Substitutions in a nanobody against a Cytophagia thioesterase domain-containing protein

The target, a thioesterase domain-containing protein from Cytophagia: MNKTEHYDFLVKLFHSAPINKTIFVGSDMSLSDGEAKYELTVKEEFFHGGEAMHGAIYFKLLDDAAYFACATEVDDYFLVTKSYQIEFVRPVMGGKLTAKGKLLKADENGFLASSEILNEEGKVVGKGEGIFVKSRKPMPKLKD

The starting nanobody: EVQLVESGGGLVQAGGSLRLSCVASGIIFNKGLMAWYRQPPGNERDWVATILDDYTFYADSVKGRFTVSRDNAKNTLYLQMNSLEPEDTATYYCWDGLRDIWGQGTLVTVSS

The site has a helical part, including target Phe9, Lys12 and Lys21, that faces the nanobody's CDR2. Beside it, target loops carrying Phe78 and Lys137 to Leu142 meet mainly CDR3 and the framework. Residues are numbered sequentially along each chain, not by an antibody scheme. All structures and effects on binding here are computed, not measured.

Are aspartate in place of Thr50 and glutamine in place of Asp53 likely to reinforce the interaction? No, they likely undermine it severely. In the starting CDR2, Thr50 grazes target Pro140 and Asp53 forms a salt bridge with target Lys21. The mutant has no reliable pose, but losing that charge pair or burying a new charge near proline could be responsible.

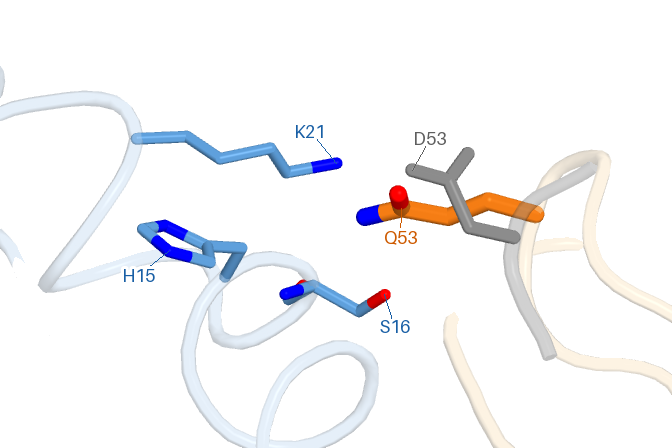
Glutamine (orange) in place of Asp53 (gray), overlaid on the earlier pose, with target His15, Ser16 and Lys21 (blue). These views use one predicted model apiece and draw its polar contacts as dashes; a bond that most other predictions lack is treated as absent in the text.

Does tryptophan in place of Asp100 sacrifice binding strength? Yes, predicted strength falls sharply. Asp100 in CDR3 rests against target Lys137, where a small acidic side chain seems well suited. The mutant cannot be placed with confidence, perhaps because the indole is too bulky or lacks the complementary charge.

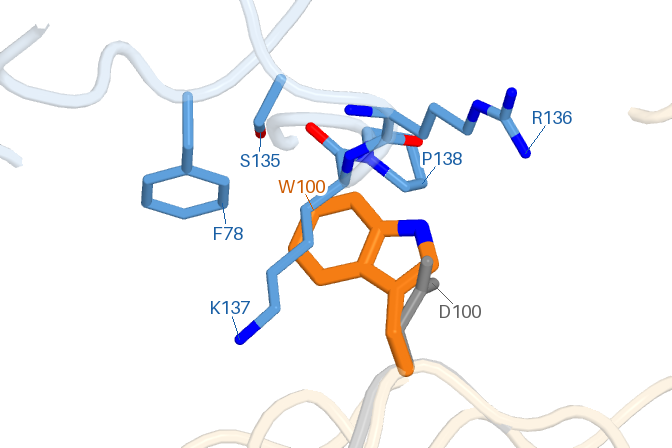
Tryptophan in place of Asp100, overlaid on the earlier pose near target Phe78, Lys137 and Pro138.

Suppose tyrosine goes in place of Trp95: what happens to binding? Predicted binding decreases. Trp95 in CDR3 lies against target Lys137 and Pro138, and aromatic rings generally pair well with proline. Tyrosine's smaller ring may cover that surface less fully, though its pose is uncertain.

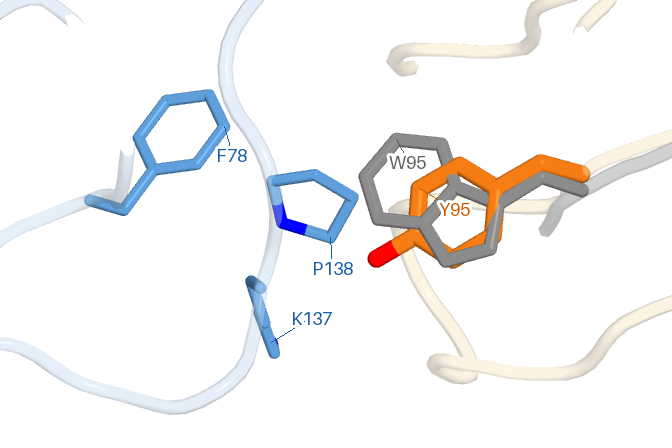
Tyrosine in place of Trp95, with target Phe78, Lys137 and Pro138.

Is it likely to harm binding to put tyrosine in place of Leu52, valine in place of Trp95, alanine in place of Gly97 and glutamine in place of Leu98? Yes, the expected harm is large. Leu52 nestles against target Lys12, Leu13 and Ser16, while the other three positions meet target Lys137, with Gly97 and Leu98 making backbone hydrogen bonds. Both parts of the site may be disturbed, and no dependable pose emerges to apportion blame.

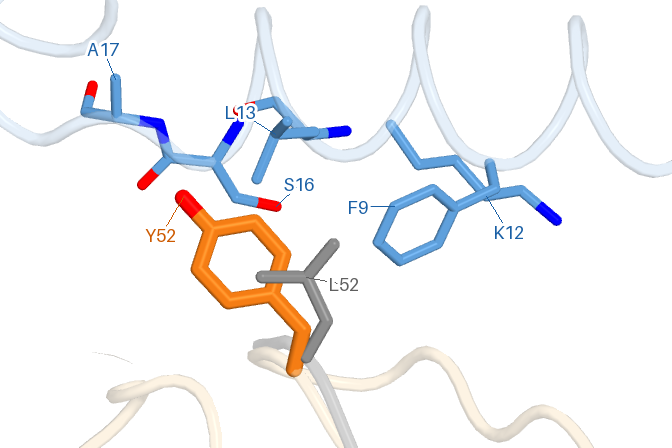
Tyrosine in place of Leu52, overlaid on the earlier pose near target Phe9, Lys12, Leu13 and Ser16.

What do histidine in place of Tyr55 and serine in place of Phe57 do to the interaction? They loosen the modelled interaction greatly. Both original rings contact target Lys12, and Phe57 also reaches target Phe9 and Leu142. The mutant's placement is unresolved, plausibly because so much nonpolar surface is gone.

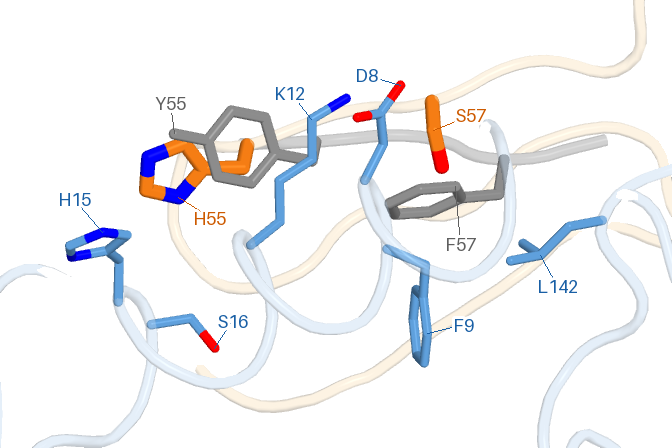
Histidine and serine in place of Tyr55 and Phe57, with target Phe9, Lys12 and Leu142.

Does a mutant with serine in place of Asn30 bind less or more avidly than the best design so far? About equally, by prediction. Neither side chain at this CDR1 position keeps a steady contact with the target, which probably explains the indifference. The starting design is retained.

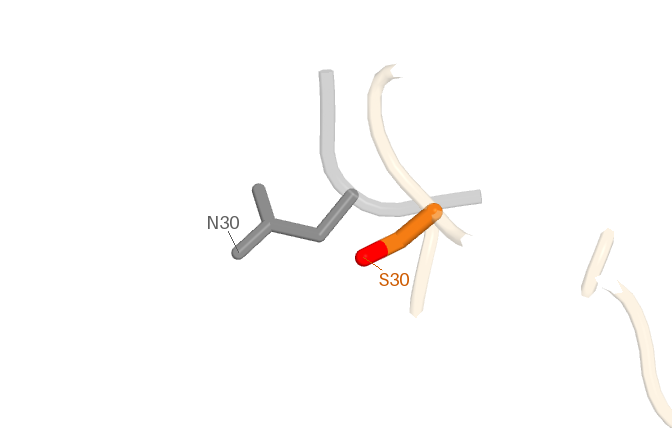
Serine in place of Asn30, with no target residue near enough to draw.

Is the interaction likely to be reinforced by glutamate in place of Leu33 and isoleucine in place of Leu98? No, it is likely much weakened. Leu33 touches target Phe78, and Leu98 has a backbone hydrogen bond to target Lys137. A charge may suit the phenyl ring poorly, and isoleucine's branching may strain the loop, but without a trustworthy pose both ideas are conjecture.

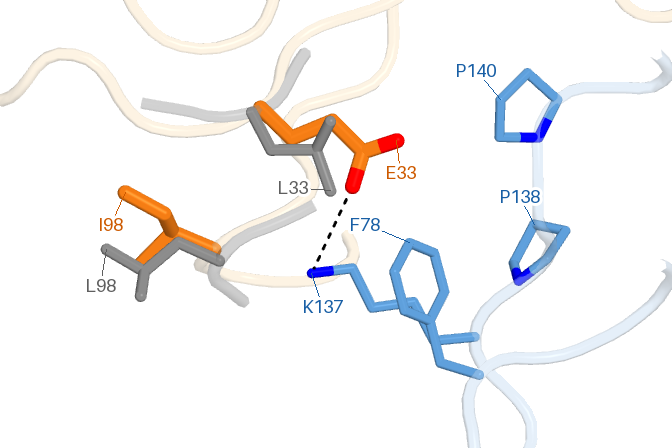
Glutamate and isoleucine in place of Leu33 and Leu98, with target Phe78, Lys137 and Pro138.

Is strength sacrificed by glutamate in place of Asp53, lysine in place of Tyr55, proline in place of Gly97 and isoleucine in place of Leu98? Yes, a great deal of predicted strength is lost. The pose becomes unclear. Lysine at 55 could repel target Lys12, which Tyr55 leans on, and proline could distort the backbone that bonds to target Lys137. The four effects cannot be separated here.

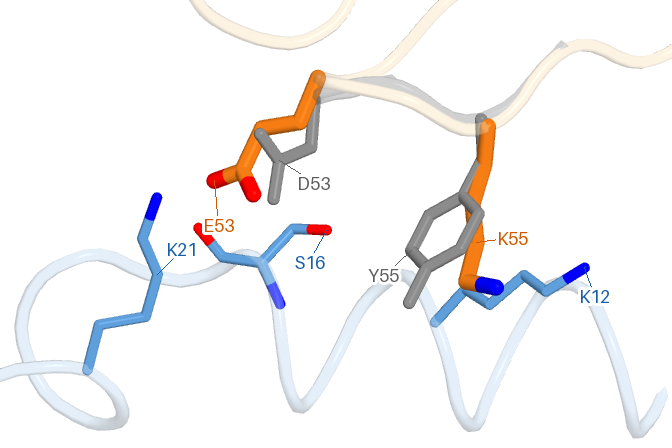
Glutamate and lysine in place of Asp53 and Tyr55, overlaid on the earlier pose near target Lys12, Ser16 and Lys21.

What happens to binding with aspartate in place of Trp95? Computed binding drops steeply. An acid might seem a natural partner for target Lys137, yet no convincing pose results. Taken with the milder loss for tyrosine, this suggests that position 95 needs a broad ring across target Lys137 and Pro138.

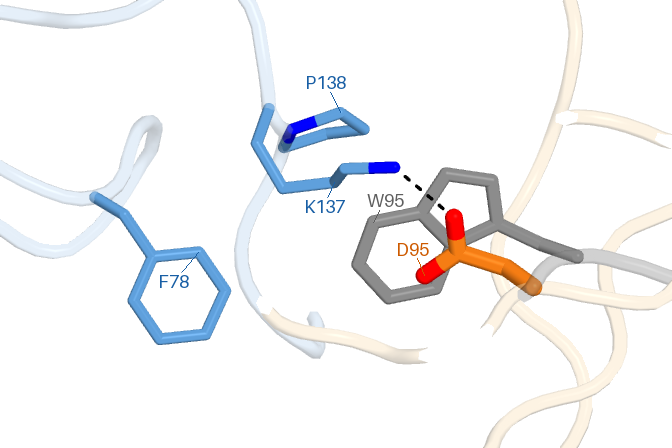
Aspartate in place of Trp95, with target Phe78, Lys137 and Pro138.

Are isoleucine in place of Gly32, tyrosine in place of Phe57, phenylalanine in place of Gly97 and lysine in place of Leu98 likely to harm binding? No, they are likely to be highly beneficial. Ile32 reaches target Pro18, whereas glycine has no lasting contact. Tyr57 still meets target Phe9 and Leu142, and trades contact with Lys12 for a hydrogen bond to Asp8. Phe97 adds packing against target Phe78 and Lys137, and both it and Lys98 keep their backbone bonds to Lys137.

Meanwhile, binder Leu33 shifts from target Phe78 to Phe9, and binder Leu52 leaves target Ser16. Filling the space beside two glycines plausibly helps, though no single substitution can be credited. This becomes the best design so far, and all four carry forward.

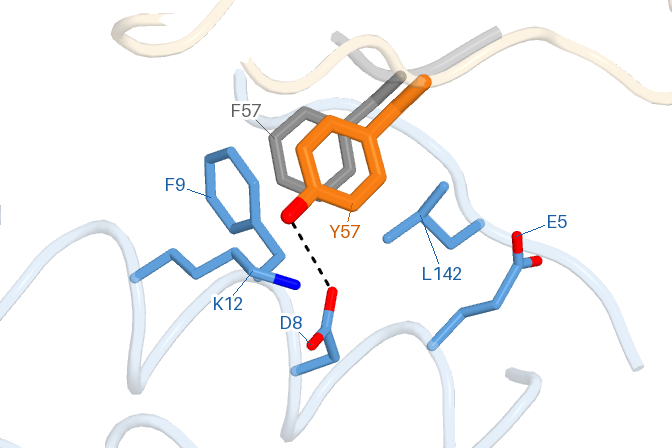
Tyrosine in place of Phe57, with target Asp8, Phe9, Lys12 and Leu142.

What do lysine in place of Ile32, threonine in place of Asp53, phenylalanine in place of Tyr55 and asparagine in place of Tyr57 do to the interaction? They are predicted to loosen it drastically. The mutant gives up the nonpolar partner of target Pro18, the acid facing Lys21 and the ring against Phe9. Any of these losses might explain why it finds no clear pose.

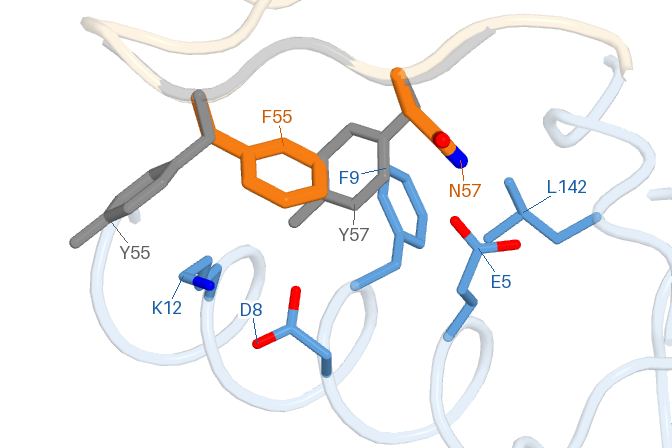
Phenylalanine and asparagine in place of Tyr55 and Tyr57, overlaid on the earlier pose near target Asp8, Phe9 and Lys12.

With phenylalanine in place of Tyr57 and tryptophan in place of Asp100, does the nanobody bind less or more avidly? Far less avidly, according to the prediction. Phenylalanine lacks the hydroxyl for bonding to target Asp8, and tryptophan removes an acid beside target Lys137. The pose is doubtful, but tryptophan is the stronger suspect, since it is damaging alone in the starting design.

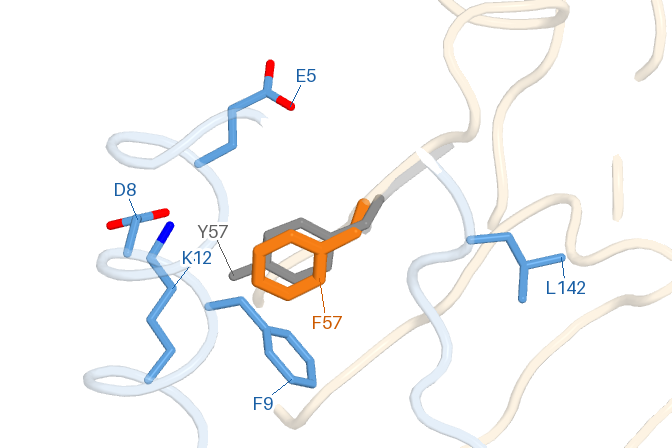
Phenylalanine in place of Tyr57, with target Asp8, Phe9 and Leu142.

Are glutamine in place of Tyr55 and valine in place of Trp95 likely to reinforce the interaction? No, it is likely badly undermined. The rings against target Lys12 and Pro138 both disappear, and the mutant cannot be positioned reliably. The other results at 95 suggest that losing tryptophan could be enough, so this says little about position 55.

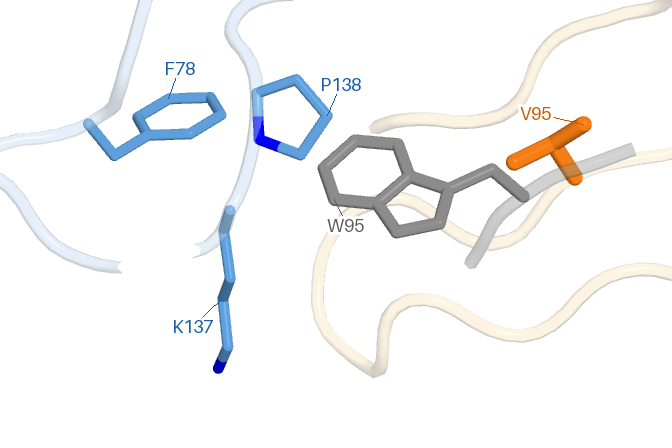
Valine in place of Trp95, with target Phe78, Lys137 and Pro138.

Does histidine in place of Leu52 cost binding strength? Yes, the computed cost is heavy. In the best design so far, Leu52 sits among target Phe9, Lys12 and Leu13. A flat, polar imidazole probably fits this largely greasy patch poorly, although no firm pose shows how.

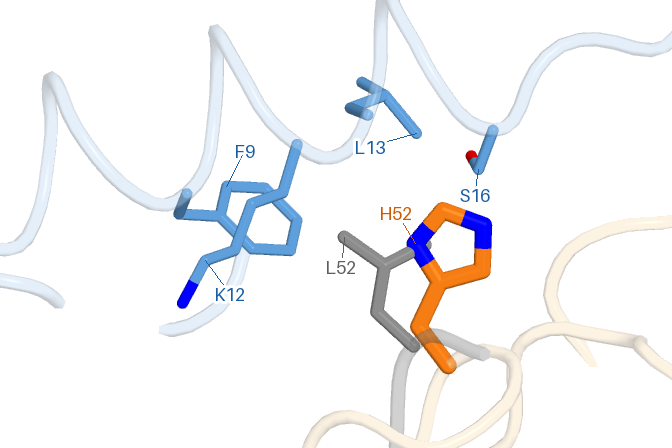
Histidine in place of Leu52, with target Phe9, Lys12, Leu13 and Ser16.

If alanine is introduced in place of Tyr57, what happens to binding? Predicted binding decreases greatly. Alanine loses the hydrogen bond to target Asp8 and the packing on Phe9, and only brushes Leu142. Binder Leu52 and Tyr55 gain contacts with target Ser16 and Phe9, respectively, apparently too little to replace the ring.

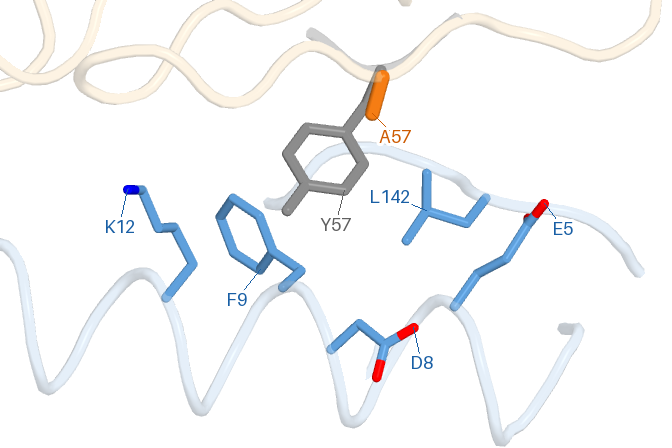
Alanine in place of Tyr57, with target Asp8, Phe9 and Leu142.

Is glutamate in place of Asp53 likely to be harmful to binding? No, it is likely beneficial. Glu53 keeps the salt bridge with target Lys21 and also lies against Ser16, presumably thanks to its extra methylene. The earlier loss in a mutant containing it therefore probably stems from the accompanying substitutions. Glu53 joins the best design so far.

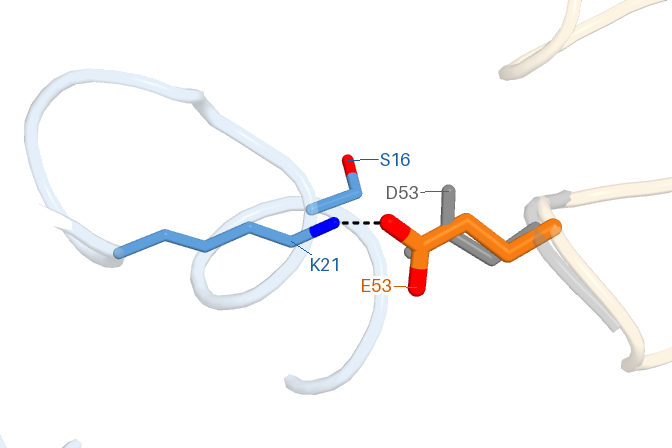
Glutamate in place of Asp53, with target Ser16 and Lys21.

What does serine in place of Tyr55 do to the interaction? Nothing notable: the modelled interaction holds. Serine hydrogen bonds to target Lys12 where tyrosine packs against it, seemingly an even trade. Binder Trp47 and Tyr57 also exchange target Leu142 for Met1, and binder Thr50 settles against target Pro140. This mutant is not adopted.

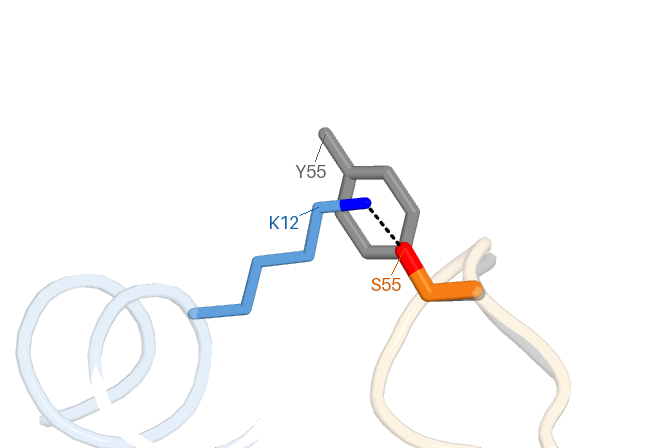
Serine in place of Tyr55, with target Lys12.

Does a mutant with both serine in place of Asn30 and serine in place of Tyr55 bind less or more avidly than the best design so far? It is predicted to bind more avidly. Ser55 again replaces packing on target Lys12 with a hydrogen bond, while position 30 still has no steady partner. Each substitution is about neutral alone, Ser30 in the starting design, and the contacts do not explain their joint gain. Both are kept.

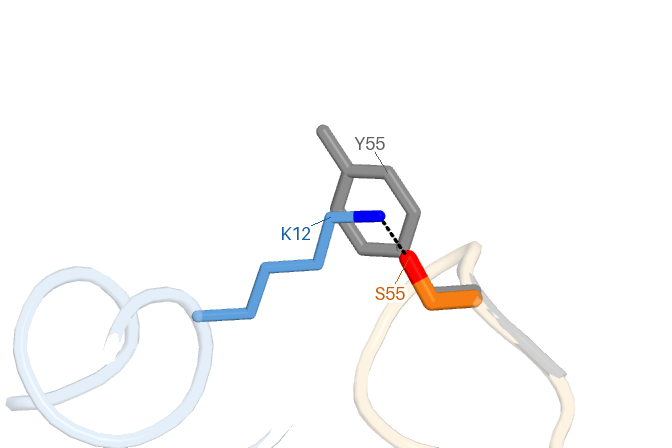
Serine in place of Tyr55 in the double mutant, with target Lys12.

The best design overall thus carries Ser30, Ile32, Glu53, Ser55, Tyr57, Phe97 and Lys98. Its interface is modelled with confidence, and it is predicted to bind far better than the start.

Its sequence: EVQLVESGGGLVQAGGSLRLSCVASGIIFSKILMAWYRQPPGNERDWVATILEDSTYYADSVKGRFTVSRDNAKNTLYLQMNSLEPEDTATYYCWDFKRDIWGQGTLVTVSS

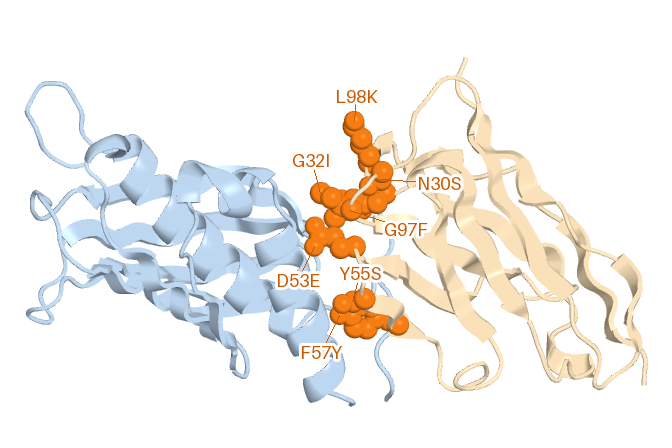
The final complex, with the target pale blue, the nanobody pale orange and side chains that differ from the start as orange spheres.

On the helical part of the site, the predictions favor an aliphatic Leu52 against target Phe9, Lys12 and Leu13, and a ring at 57 against Phe9, with tyrosine also bonding to Asp8. They favor an acid at 53 facing target Lys21, glutamate more than aspartate. Position 55 can meet target Lys12 with tyrosine or serine, the latter doing better when accompanied by Ser30.

Along the target loops, they favor the broad Trp95 over Lys137 and Pro138, the small acidic Asp100, and backbone hydrogen bonds from positions 97 and 98 to Lys137. Nonpolar bulk at 32 and 97, reaching target Pro18 and Phe78, is favored as part of a group with Tyr57 and Lys98. Framework Tyr37, Trp47 and Trp102 cover the target's loop prolines and binder Lys63 pairs with target Glu5, though none of these is varied.

The predictions argue against shrinking Trp95, stripping the ring from 57, or putting histidine at 52 or tryptophan at 100. Less certainly, because the evidence comes from combined substitutions, they also discourage removing the acid at 53 or placing charges against the target's nonpolar residues.